# Designing a Nanobody Against a Bacterial Anti-Sigma Factor Antagonist

Our target is a bacterial anti-sigma factor antagonist.

Target sequence: MIEFNQESRDGVVVLTVKGRLDAVAAPELRPTIDQLVADKQKWVVFDLHELQMIDSSGVGAIVSLFKRLRMIGGDVKIACLTGQPKEIFRLLRLDRAFDIYDALDTAIAKLKK

Starting nanobody, numbered sequentially along the chain: QVQLVESGGGLVQAGGSLRLSCTASGYTFRFSTMAWYRQAPGKERELVAAINIFGLTDYADSVKGRFTISRDNTKNTVSLQMDSLKPEDTAVYYCNAIRVNLRRLTAEAFWGQGTQVTVSS

The two are predicted to dock like this:
Amino acid sequence: MIEFNQESRDGVVVLTVKGRLDAVAAPELRPTIDQLVADKQKWVVFDLHELQMIDSSGVGAIVSLFKRLRMIGGDVKIACLTGQPKEIFRLLRLDRAFDIYDALDTAIAKLKK
Amino acid sequence: QVQLVESGGGLVQAGGSLRLSCTASGYTFRFSTMAWYRQAPGKERELVAAINIFGLTDYADSVKGRFTISRDNTKNTVSLQMDSLKPEDTAVYYCNAIRVNLRRLTAEAFWGQGTQVTVSS
């Protein structure tokens, strides 16, 4: 079962995703993603330190937010990517598209340029 | 059996444009990262541009702003629009497909035969 949390830190939205982000869980993020875009939130970090598994549906949710924020001049960064999710990003060349950081605080600091 | 066929290469003057195209048979591009690589005489093959299954792109610094990769999954085609061409862009350009298996965490590469691009001054 997926757990996720949203918090705001200095104008940056931190989405912490835990457990499995797959075809069952990815639709649960959609309302949050839609609301962030509707609110014109520009700066989002995914904190993935407790993400154990992701598939193409989960990646699709992250990429959807990324594309939509880039259209309004924002960005999405990835923090604490390890394990199976890291291998999925590598195989799909997403490590070439996203800025990925080992620490959440580093990712937050980089979003304000 | 997978076959990738490039077209659109040729001779062009510096400052000109070309559009390369790559079409697959025996394979659907939908689940592959597609890329263009190039190899100039005496040099190693290098990545020019890539586009993943989500449409996110990556470009070599030397071509950013001049080249545009795109894909049309309904036609099994990937294209490279090359504008503002320079003599240093002269190379054989290769289409590449990387099919991934996300359950096995593996990847398999397929290559075209290459198409020559020559940019004269």

Every structure and every binding outcome you are about to hear is computed; none has been measured.

## CDR1 position 33 and its partners

The first design makes three swaps in the binder: T33H in CDR1, L56G in CDR2 and L102I in CDR3. The set is predicted to be tolerated, with affinity about level with the incumbent, so the starting nanobody stays in place. In the starting model, T33 rests against the target's R93, L56 sits among V63, F66, K67 and A97, and L102 lies against I88, L91 and L92. Now H33 keeps R93 and adds hydrogen bonds to the backbone of the target's L92 and R93, while G56 holds nothing steadily and I102 moves to V59 and V63. The whole pose differs, so a plausible reading is that the new polar contacts offset the greasy ones lost.

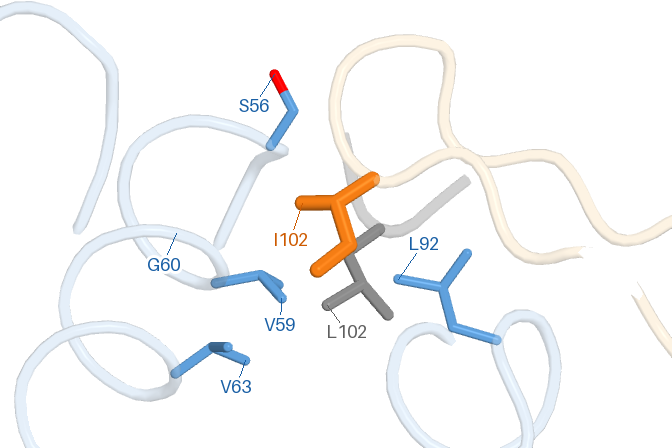
Close-up of L102I, with the old side chain gray, the new one orange and the target's residues blue, including V59, V63 and L92. Throughout, dashed lines are the polar contacts of just the one model drawn; the text counts only contacts that most of the models share.

Next, T33P comes with I53V in CDR2 and L102F in CDR3. Predicted affinity is lower, and the incumbent stays. Before the swaps, T33 touches the target's R93, I53 touches L92, and L102 covers I88, L91 and L92. Afterwards the model cannot place the complex reliably, so no new contacts can be read. Proline is rigid and phenylalanine is bulkier than leucine; either might disturb the fit, but three swaps made together cannot be told apart.

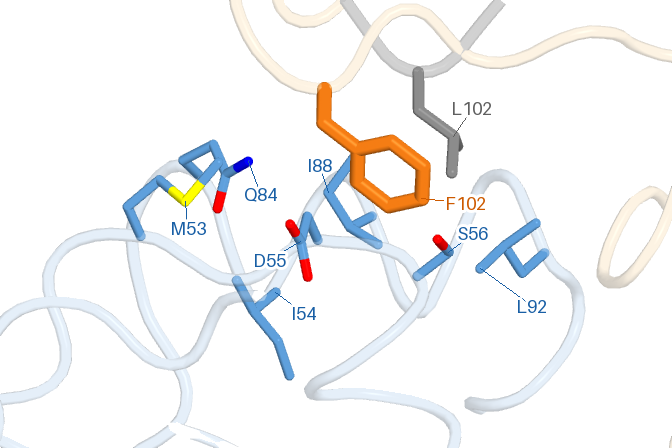
Close-up of L102F beside the target's I88, L92 and neighbouring residues.

Now a single swap, T33D, which puts an acid in CDR1. It is predicted to be strongly damaging, and the incumbent is kept. The old threonine sits against the target's R93, and the model gives no dependable position for its replacement. Opposite charges attract, so an aspartate near an arginine looks sensible on paper. The contacts do not explain why this one ranks so low.

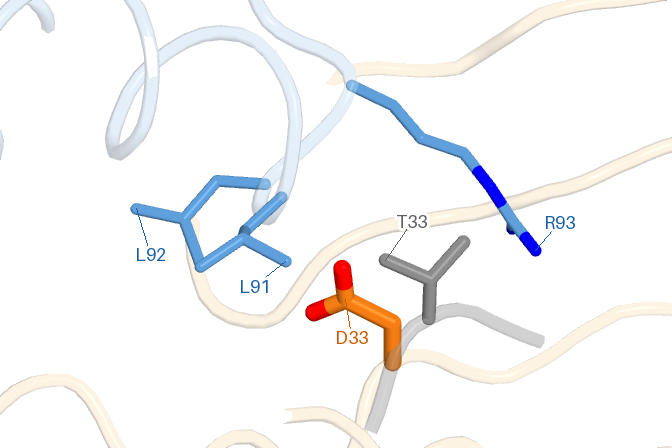
Close-up of T33D near the target's L91, L92 and R93.

## The CDR2 tip and the CDR3 leucines

This design combines L56Y in CDR2 with L105I and T106I in CDR3. It is far inferior by the score, and the incumbent is unchanged. L56 starts out against the target's V63, F66, K67 and A97; L105 lies on E87, I88 and L91; T106 only grazes L91. None of the three replacements has a pose worth trusting. Tyrosine is larger and more polar than leucine, which may suit that CDR2 site poorly, though the two CDR3 swaps could be just as responsible.

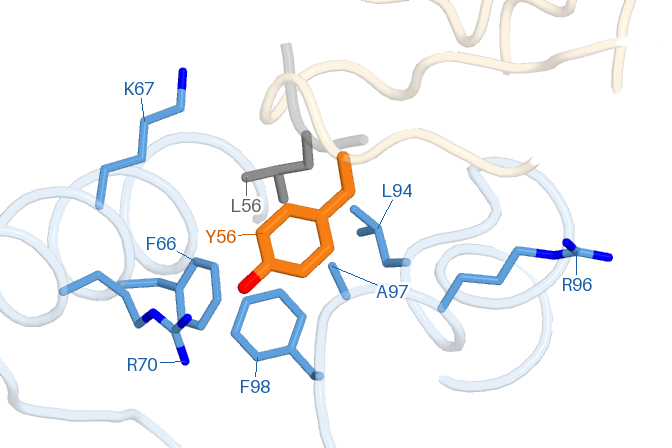
Close-up of L56Y with the target's F66, K67, A97 and nearby residues.

Here I53V in CDR2 is paired with L105F in CDR3. Together they are expected to reduce affinity severely, so the incumbent remains. I53 had been touching the target's L92, and L105 had been covering E87, I88 and L91. The new complex is not modelled with any certainty. Valine is a little smaller than isoleucine and phenylalanine is bulkier than leucine, so a size mismatch at one site or both is a fair guess, but the pair does not say which.

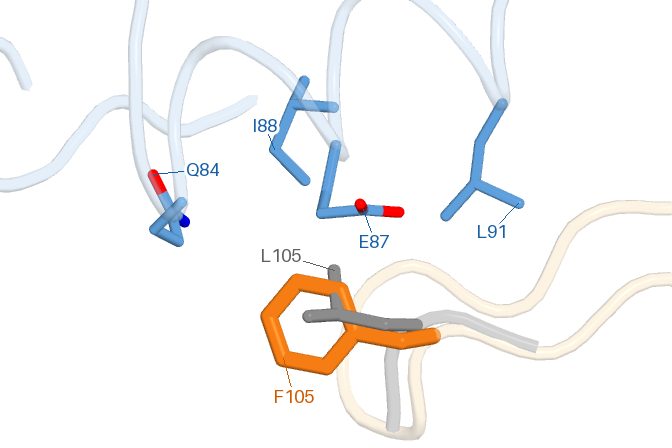
Close-up of L105F near the target's Q84, E87, I88 and L91.

L56S is made alone. This CDR2 swap ranks far lower than the incumbent, which holds its place. The leucine's contacts with the target's V63, F66, K67 and A97 are mostly greasy, and serine is small and polar, so the likely cost is lost hydrophobic contact. The replacement's own position is too uncertain to confirm that. Remember, too, that glycine at 56 is tolerated in the first design, but there it arrives with two other swaps and a different pose.

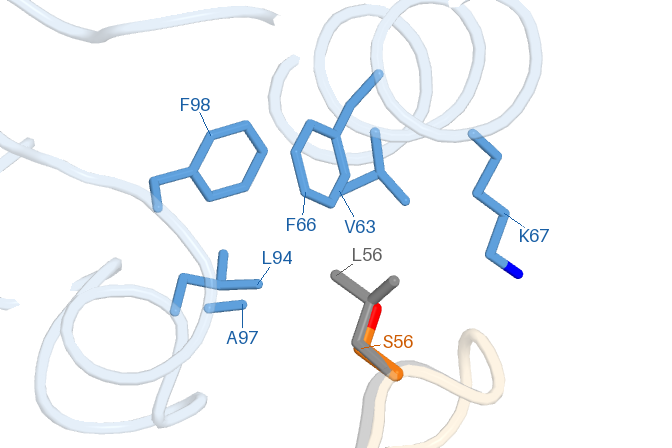
Close-up of L56S, laid onto the earlier design's pose, with the target's V63, F66, K67 and A97.

F54V is another lone CDR2 swap. Predicted affinity is far lower, and the incumbent stays. F54 places its ring against the target's V59, G60 and V63, while its own backbone forms a hydrogen bond to K67. Valine is still greasy but much smaller and not aromatic, so it probably fills this site less well. The model settles on no reliable arrangement for it.

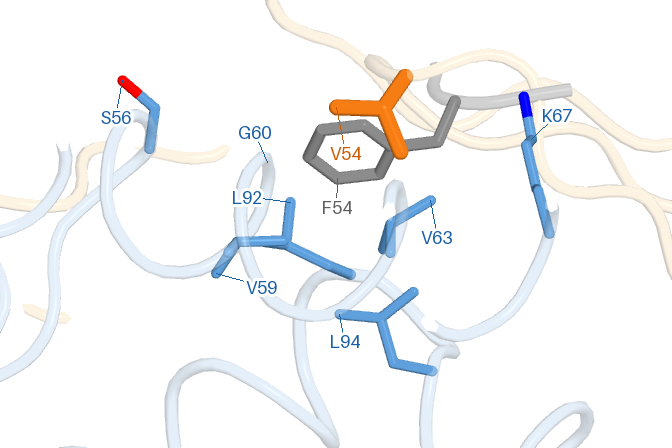
Close-up of F54V beside the target's V59, G60, V63 and K67.

The same F54V now appears with L56T, also in CDR2. The pair is predicted to be severely damaging, and the incumbent is retained. Two neighbouring contact sites change at once: the one F54 makes with the target's V59, G60, V63 and K67, and the one L56 makes with V63, F66, K67 and A97. Both replacements are smaller, and threonine is also more polar, so less greasy contact is the natural inference. Again the model commits to no pose, and this pair cannot apportion the loss.

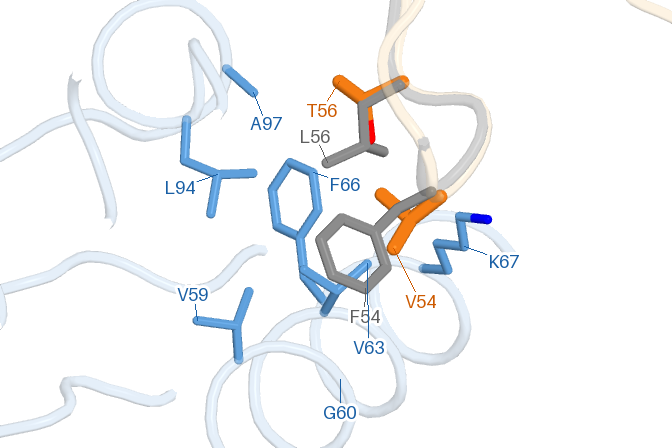
Close-up of F54V and L56T, laid onto the earlier design's pose, with the target's V59, V63, F66 and K67.

Both CDR3 leucines change next, as L102V and L105G. The design is far inferior by the score, and the incumbent carries on. L102 begins against the target's I88, L91 and L92, and L105 against E87, I88 and L91. Valine is shorter than leucine and glycine has no side chain to offer, so the two swaps together likely strip away hydrophobic contact. Where the altered loop ends up is unclear from the model.

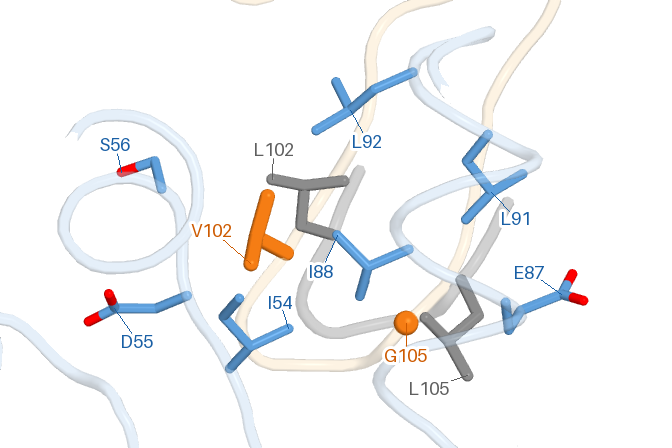
Close-up of L102V and L105G near the target's E87, I88, L91 and L92.

## The edge of CDR3, and CDR2 again

A107S is a single small swap late in CDR3. It is predicted to be advantageous, so the design carrying S107 becomes the incumbent. At the interface almost nothing changes: alanine grazes the target's L91, and serine does the same. Serine adds a hydroxyl, but no new bond to the target is seen, so the contacts leave the gain unexplained.

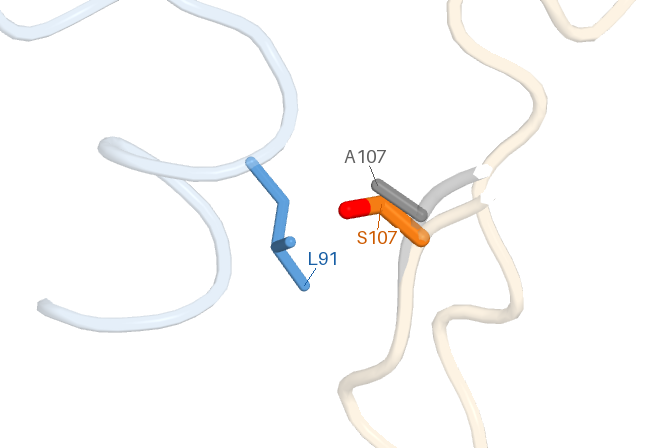
Close-up of A107S beside the target's L91.

Back in CDR2, F54L is tried alone. It is predicted to be strongly damaging, and the S107 design remains the incumbent. Phenylalanine's contacts with the target's V59, G60 and V63, and its backbone hydrogen bond to K67, give way to an arrangement the model cannot pin down. Leucine is greasy and fairly large, yet it fares as badly as valine did. That suggests the aromatic ring matters here, beyond mere greasiness.

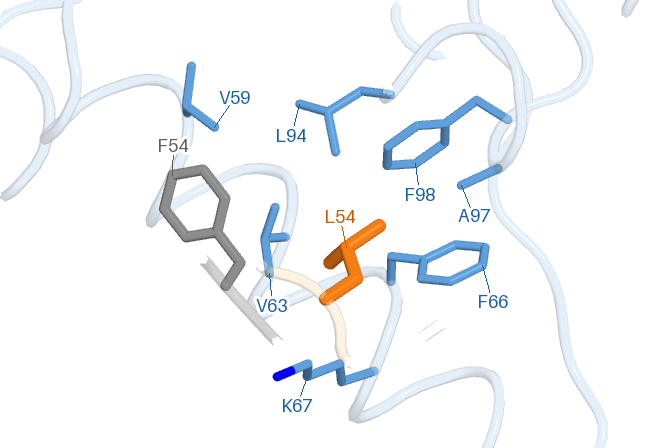
Close-up of F54L with the target's V59, V63, F66 and K67.

The next design takes L56V in CDR2 together with L102W and S107M in CDR3. Predicted affinity is lower, and the incumbent is not replaced. V56 leaves the target's V63, F66, K67 and A97 for L91. W102 trades I88, L91 and L92 for R93, L94 and A97, and M107 goes from grazing L91 to resting on S56, V59 and G60. As the pose shifts, T33 loses R93, I53 loses L92 and L105 loses L91. The new greasy contacts apparently do not repay those losses, and no single swap can be blamed.

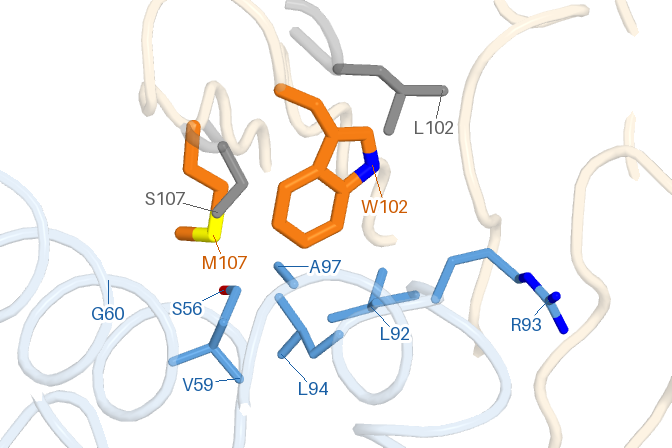
Close-up of L102W and S107M, with the old binder laid onto the new pose, near the target's V59, R93, L94 and A97.

T33A in CDR1 now joins L56I in CDR2. The pair is expected to reduce affinity greatly, and the incumbent stays. T33 had touched the target's R93, and L56 had sat among V63, F66, K67 and A97; the new pose is too uncertain to interpret. Alanine drops threonine's hydroxyl, while isoleucine keeps leucine's greasiness but changes its shape. Either could matter, and this pair does not separate them.

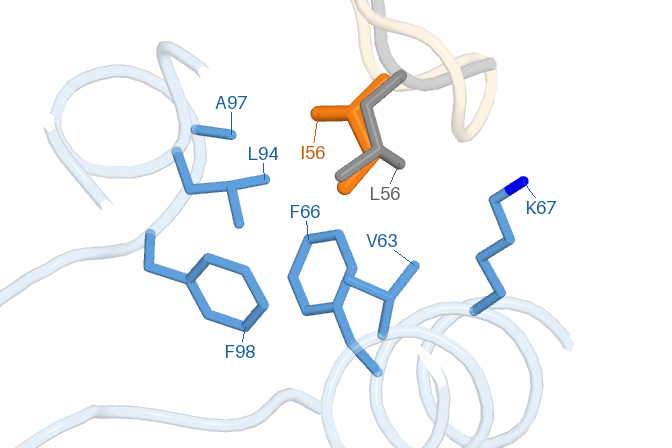
Close-up of L56I with the target's V63, F66, K67 and A97.

F54L returns, this time with T106Q and S107R in CDR3. The set ranks far below the incumbent, which is kept. L54 now lies against the target's V63, F66, L94, A97 and F98, and Q106 grazes L91 just as T106 did. R107 hydrogen-bonds to the backbone of L91 and rests on L91 and R93, but its positive charge comes close to R93's. In the shifted pose, I53 gains L94 and V100 gains L92, while T33 loses R93, N52 loses its hydrogen bond to the backbone of L92, and L56 loses V63. Repulsion between the two arginines may contribute, alongside the other changes.

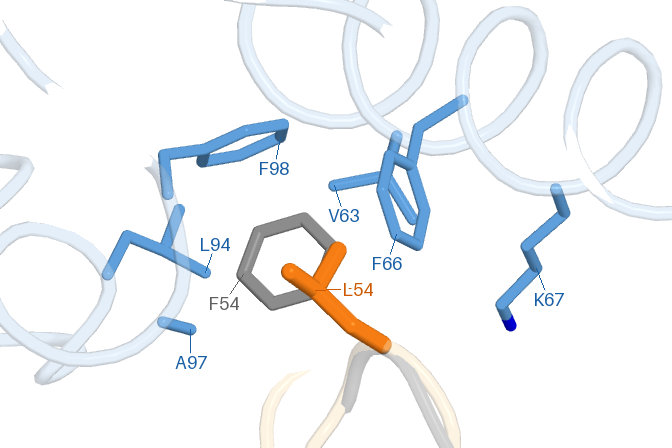
Close-up of F54L, with the old binder laid onto the new pose, near the target's V63, F66, L94 and F98.

S107L tests a larger, greasy side chain by itself at that CDR3 position. It is predicted to be severely damaging, so serine stays in the incumbent. Serine only grazes the target's L91, and the model finds no convincing place for leucine. Since L91 is itself greasy, polarity alone would not predict this. The extra bulk may be the problem.

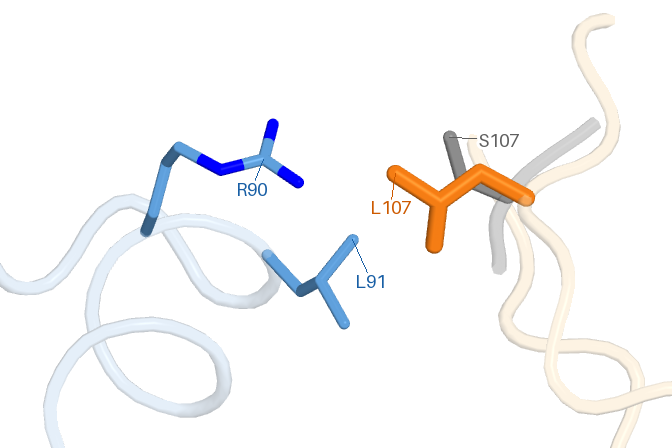
Close-up of S107L, laid onto the earlier design's pose, beside the target's R90 and L91.

I53F enlarges a CDR2 side chain, again on its own. The swap is predicted to be tolerated, neither clearly gaining nor losing, and the incumbent is not replaced. Isoleucine touches the target's L92, whereas phenylalanine keeps no lasting hold on the target. That contact therefore seems to contribute little to the predicted affinity.

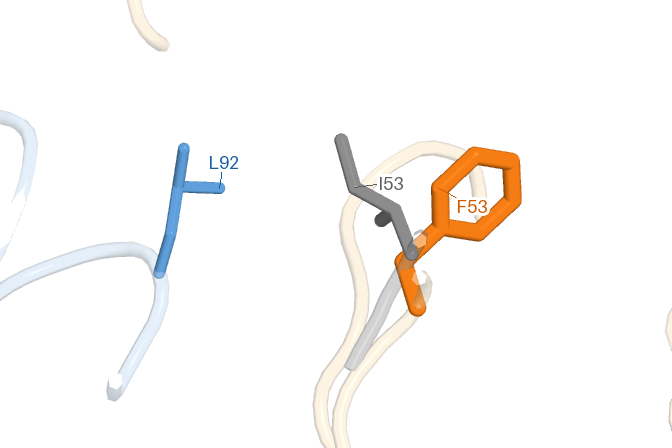
Close-up of I53F beside the target's L92.

## CDR1, CDR2 and the arginines

Three swaps arrive together: F29G and T33S in CDR1, and F54Y in CDR2. Predicted affinity is higher, and this design becomes the incumbent with all three. Position 29 has no lasting contact with the target before or after. S33 still rests on the target's R93 and now hydrogen-bonds to it. Y54 keeps V59, V63 and the backbone hydrogen bond to K67, though it lets go of G60, and I53 loses L92. The new polar contact and the retained aromatic ring plausibly help, but the credit belongs to the set.

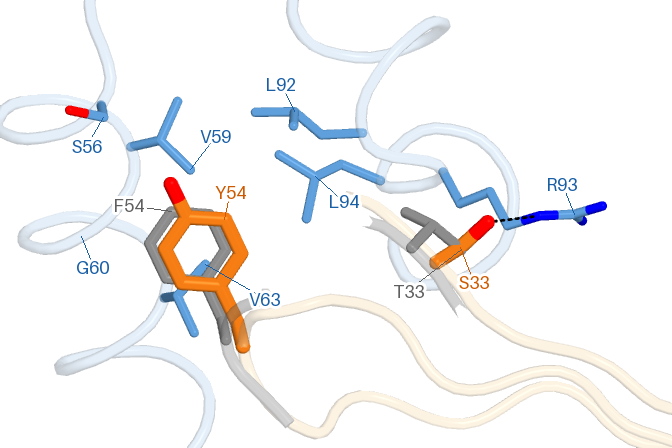
Close-up of F54Y and T33S near the target's V59, V63, L92 and R93.

The following design pairs S32A in CDR1 with D58E in CDR2. It is superior by the score, and both swaps pass into the new incumbent. A32 lightly brushes the target's L91 and L92, as S32 did. At 58, aspartate already forms a salt bridge with R96 and rests against it. Glutamate keeps both interactions and adds a salt bridge with R93. Its longer acidic side chain may be what lets it serve two arginines, though S32A could share in the gain.

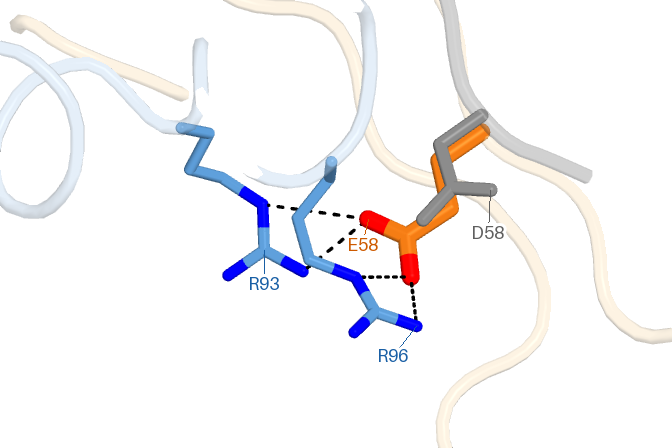
Close-up of D58E with the target's R93 and R96.

Two neighbouring CDR2 residues change in this design, through G55P and L56R. Predicted affinity is far lower, and the incumbent stands. P55 grazes the target's R70 where G55 had grazed K67. R56 gives up V63, F66 and K67, keeps A97, hydrogen-bonds to that residue's backbone and forms a salt bridge with D99. The pose is different overall. The likeliest reading is that these polar gains do not make up for the greasy contact lost, though the rigid proline may also play a part.

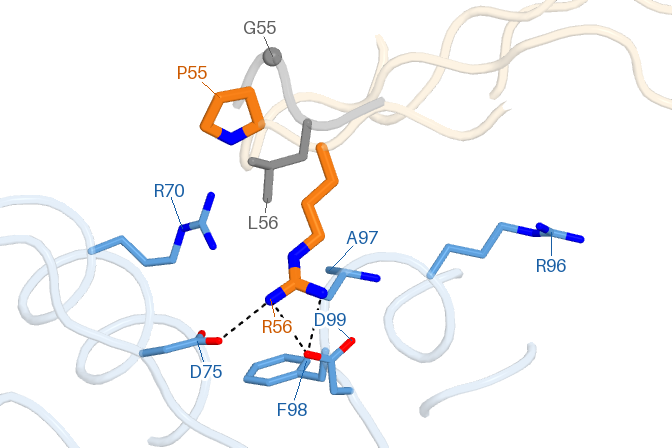
Close-up of L56R and G55P, with the old binder laid onto the new pose, near the target's R70, A97 and D99.

That was the last design, so the incumbent is the overall best. It carries F29G, S32A, T33S, F54Y, D58E and A107S, and its predicted affinity is far higher than the starting nanobody's.

Final nanobody: QVQLVESGGGLVQAGGSLRLSCTASGYTGRFASMAWYRQAPGKERELVAAINIYGLTEYADSVKGRFTISRDNTKNTVSLQMDSLKPEDTAVYYCNAIRVNLRRLTSEAFWGQGTQVTVSS

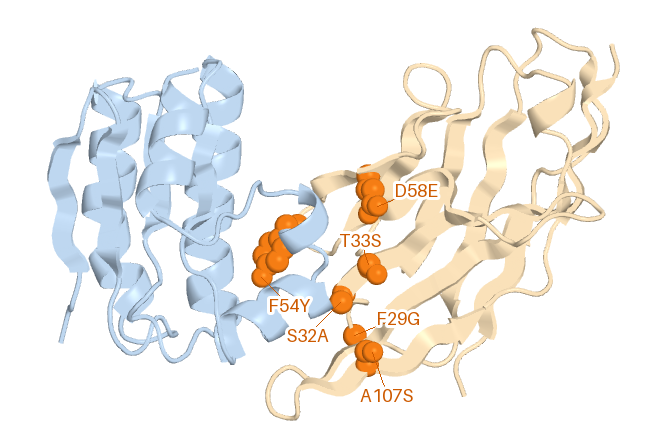
The whole final complex, with the target pale blue, the binder pale orange and the side chains that differ from the start shown as orange spheres.

## What this target wants from a binder

The predictions favor a binder that meets a greasy helical surface and also answers the positive charges beside it. In CDR2, position 54 wants an aromatic ring against the target's V59 and V63. Valine and leucine each fail there alone, while tyrosine appears in a set that gains.

Position 56 favors leucine, among V63, F66, K67 and A97. Serine alone is heavily penalized, and every other replacement comes in a losing set except glycine, which is tolerated in a different pose. Position 53 is more forgiving: phenylalanine alone changes little, and valine was never tested by itself.

The target's arginines reward suitable partners. An acid at 58 can pair with R96, and glutamate also reaches R93 in the model. At 33, a small hydroxyl side chain facing R93 looks favorable, although serine's benefit was never isolated. Aspartate there is strongly disfavored, so adding negative charge near an arginine is no guarantee of a gain.

In CDR3, leucines at 102 and 105 cover I88 and L91, with 102 also reaching L92 and 105 reaching E87. Keeping them is the cautious choice: no replacement gives a gain, but none was tried alone. At 107, serine is preferred to alanine for reasons the contacts do not show, and leucine is best avoided. Methionine and arginine also appear there only in losing sets. A50, N52 and V100 touch the target too, but they were never changed, so their importance remains an open question.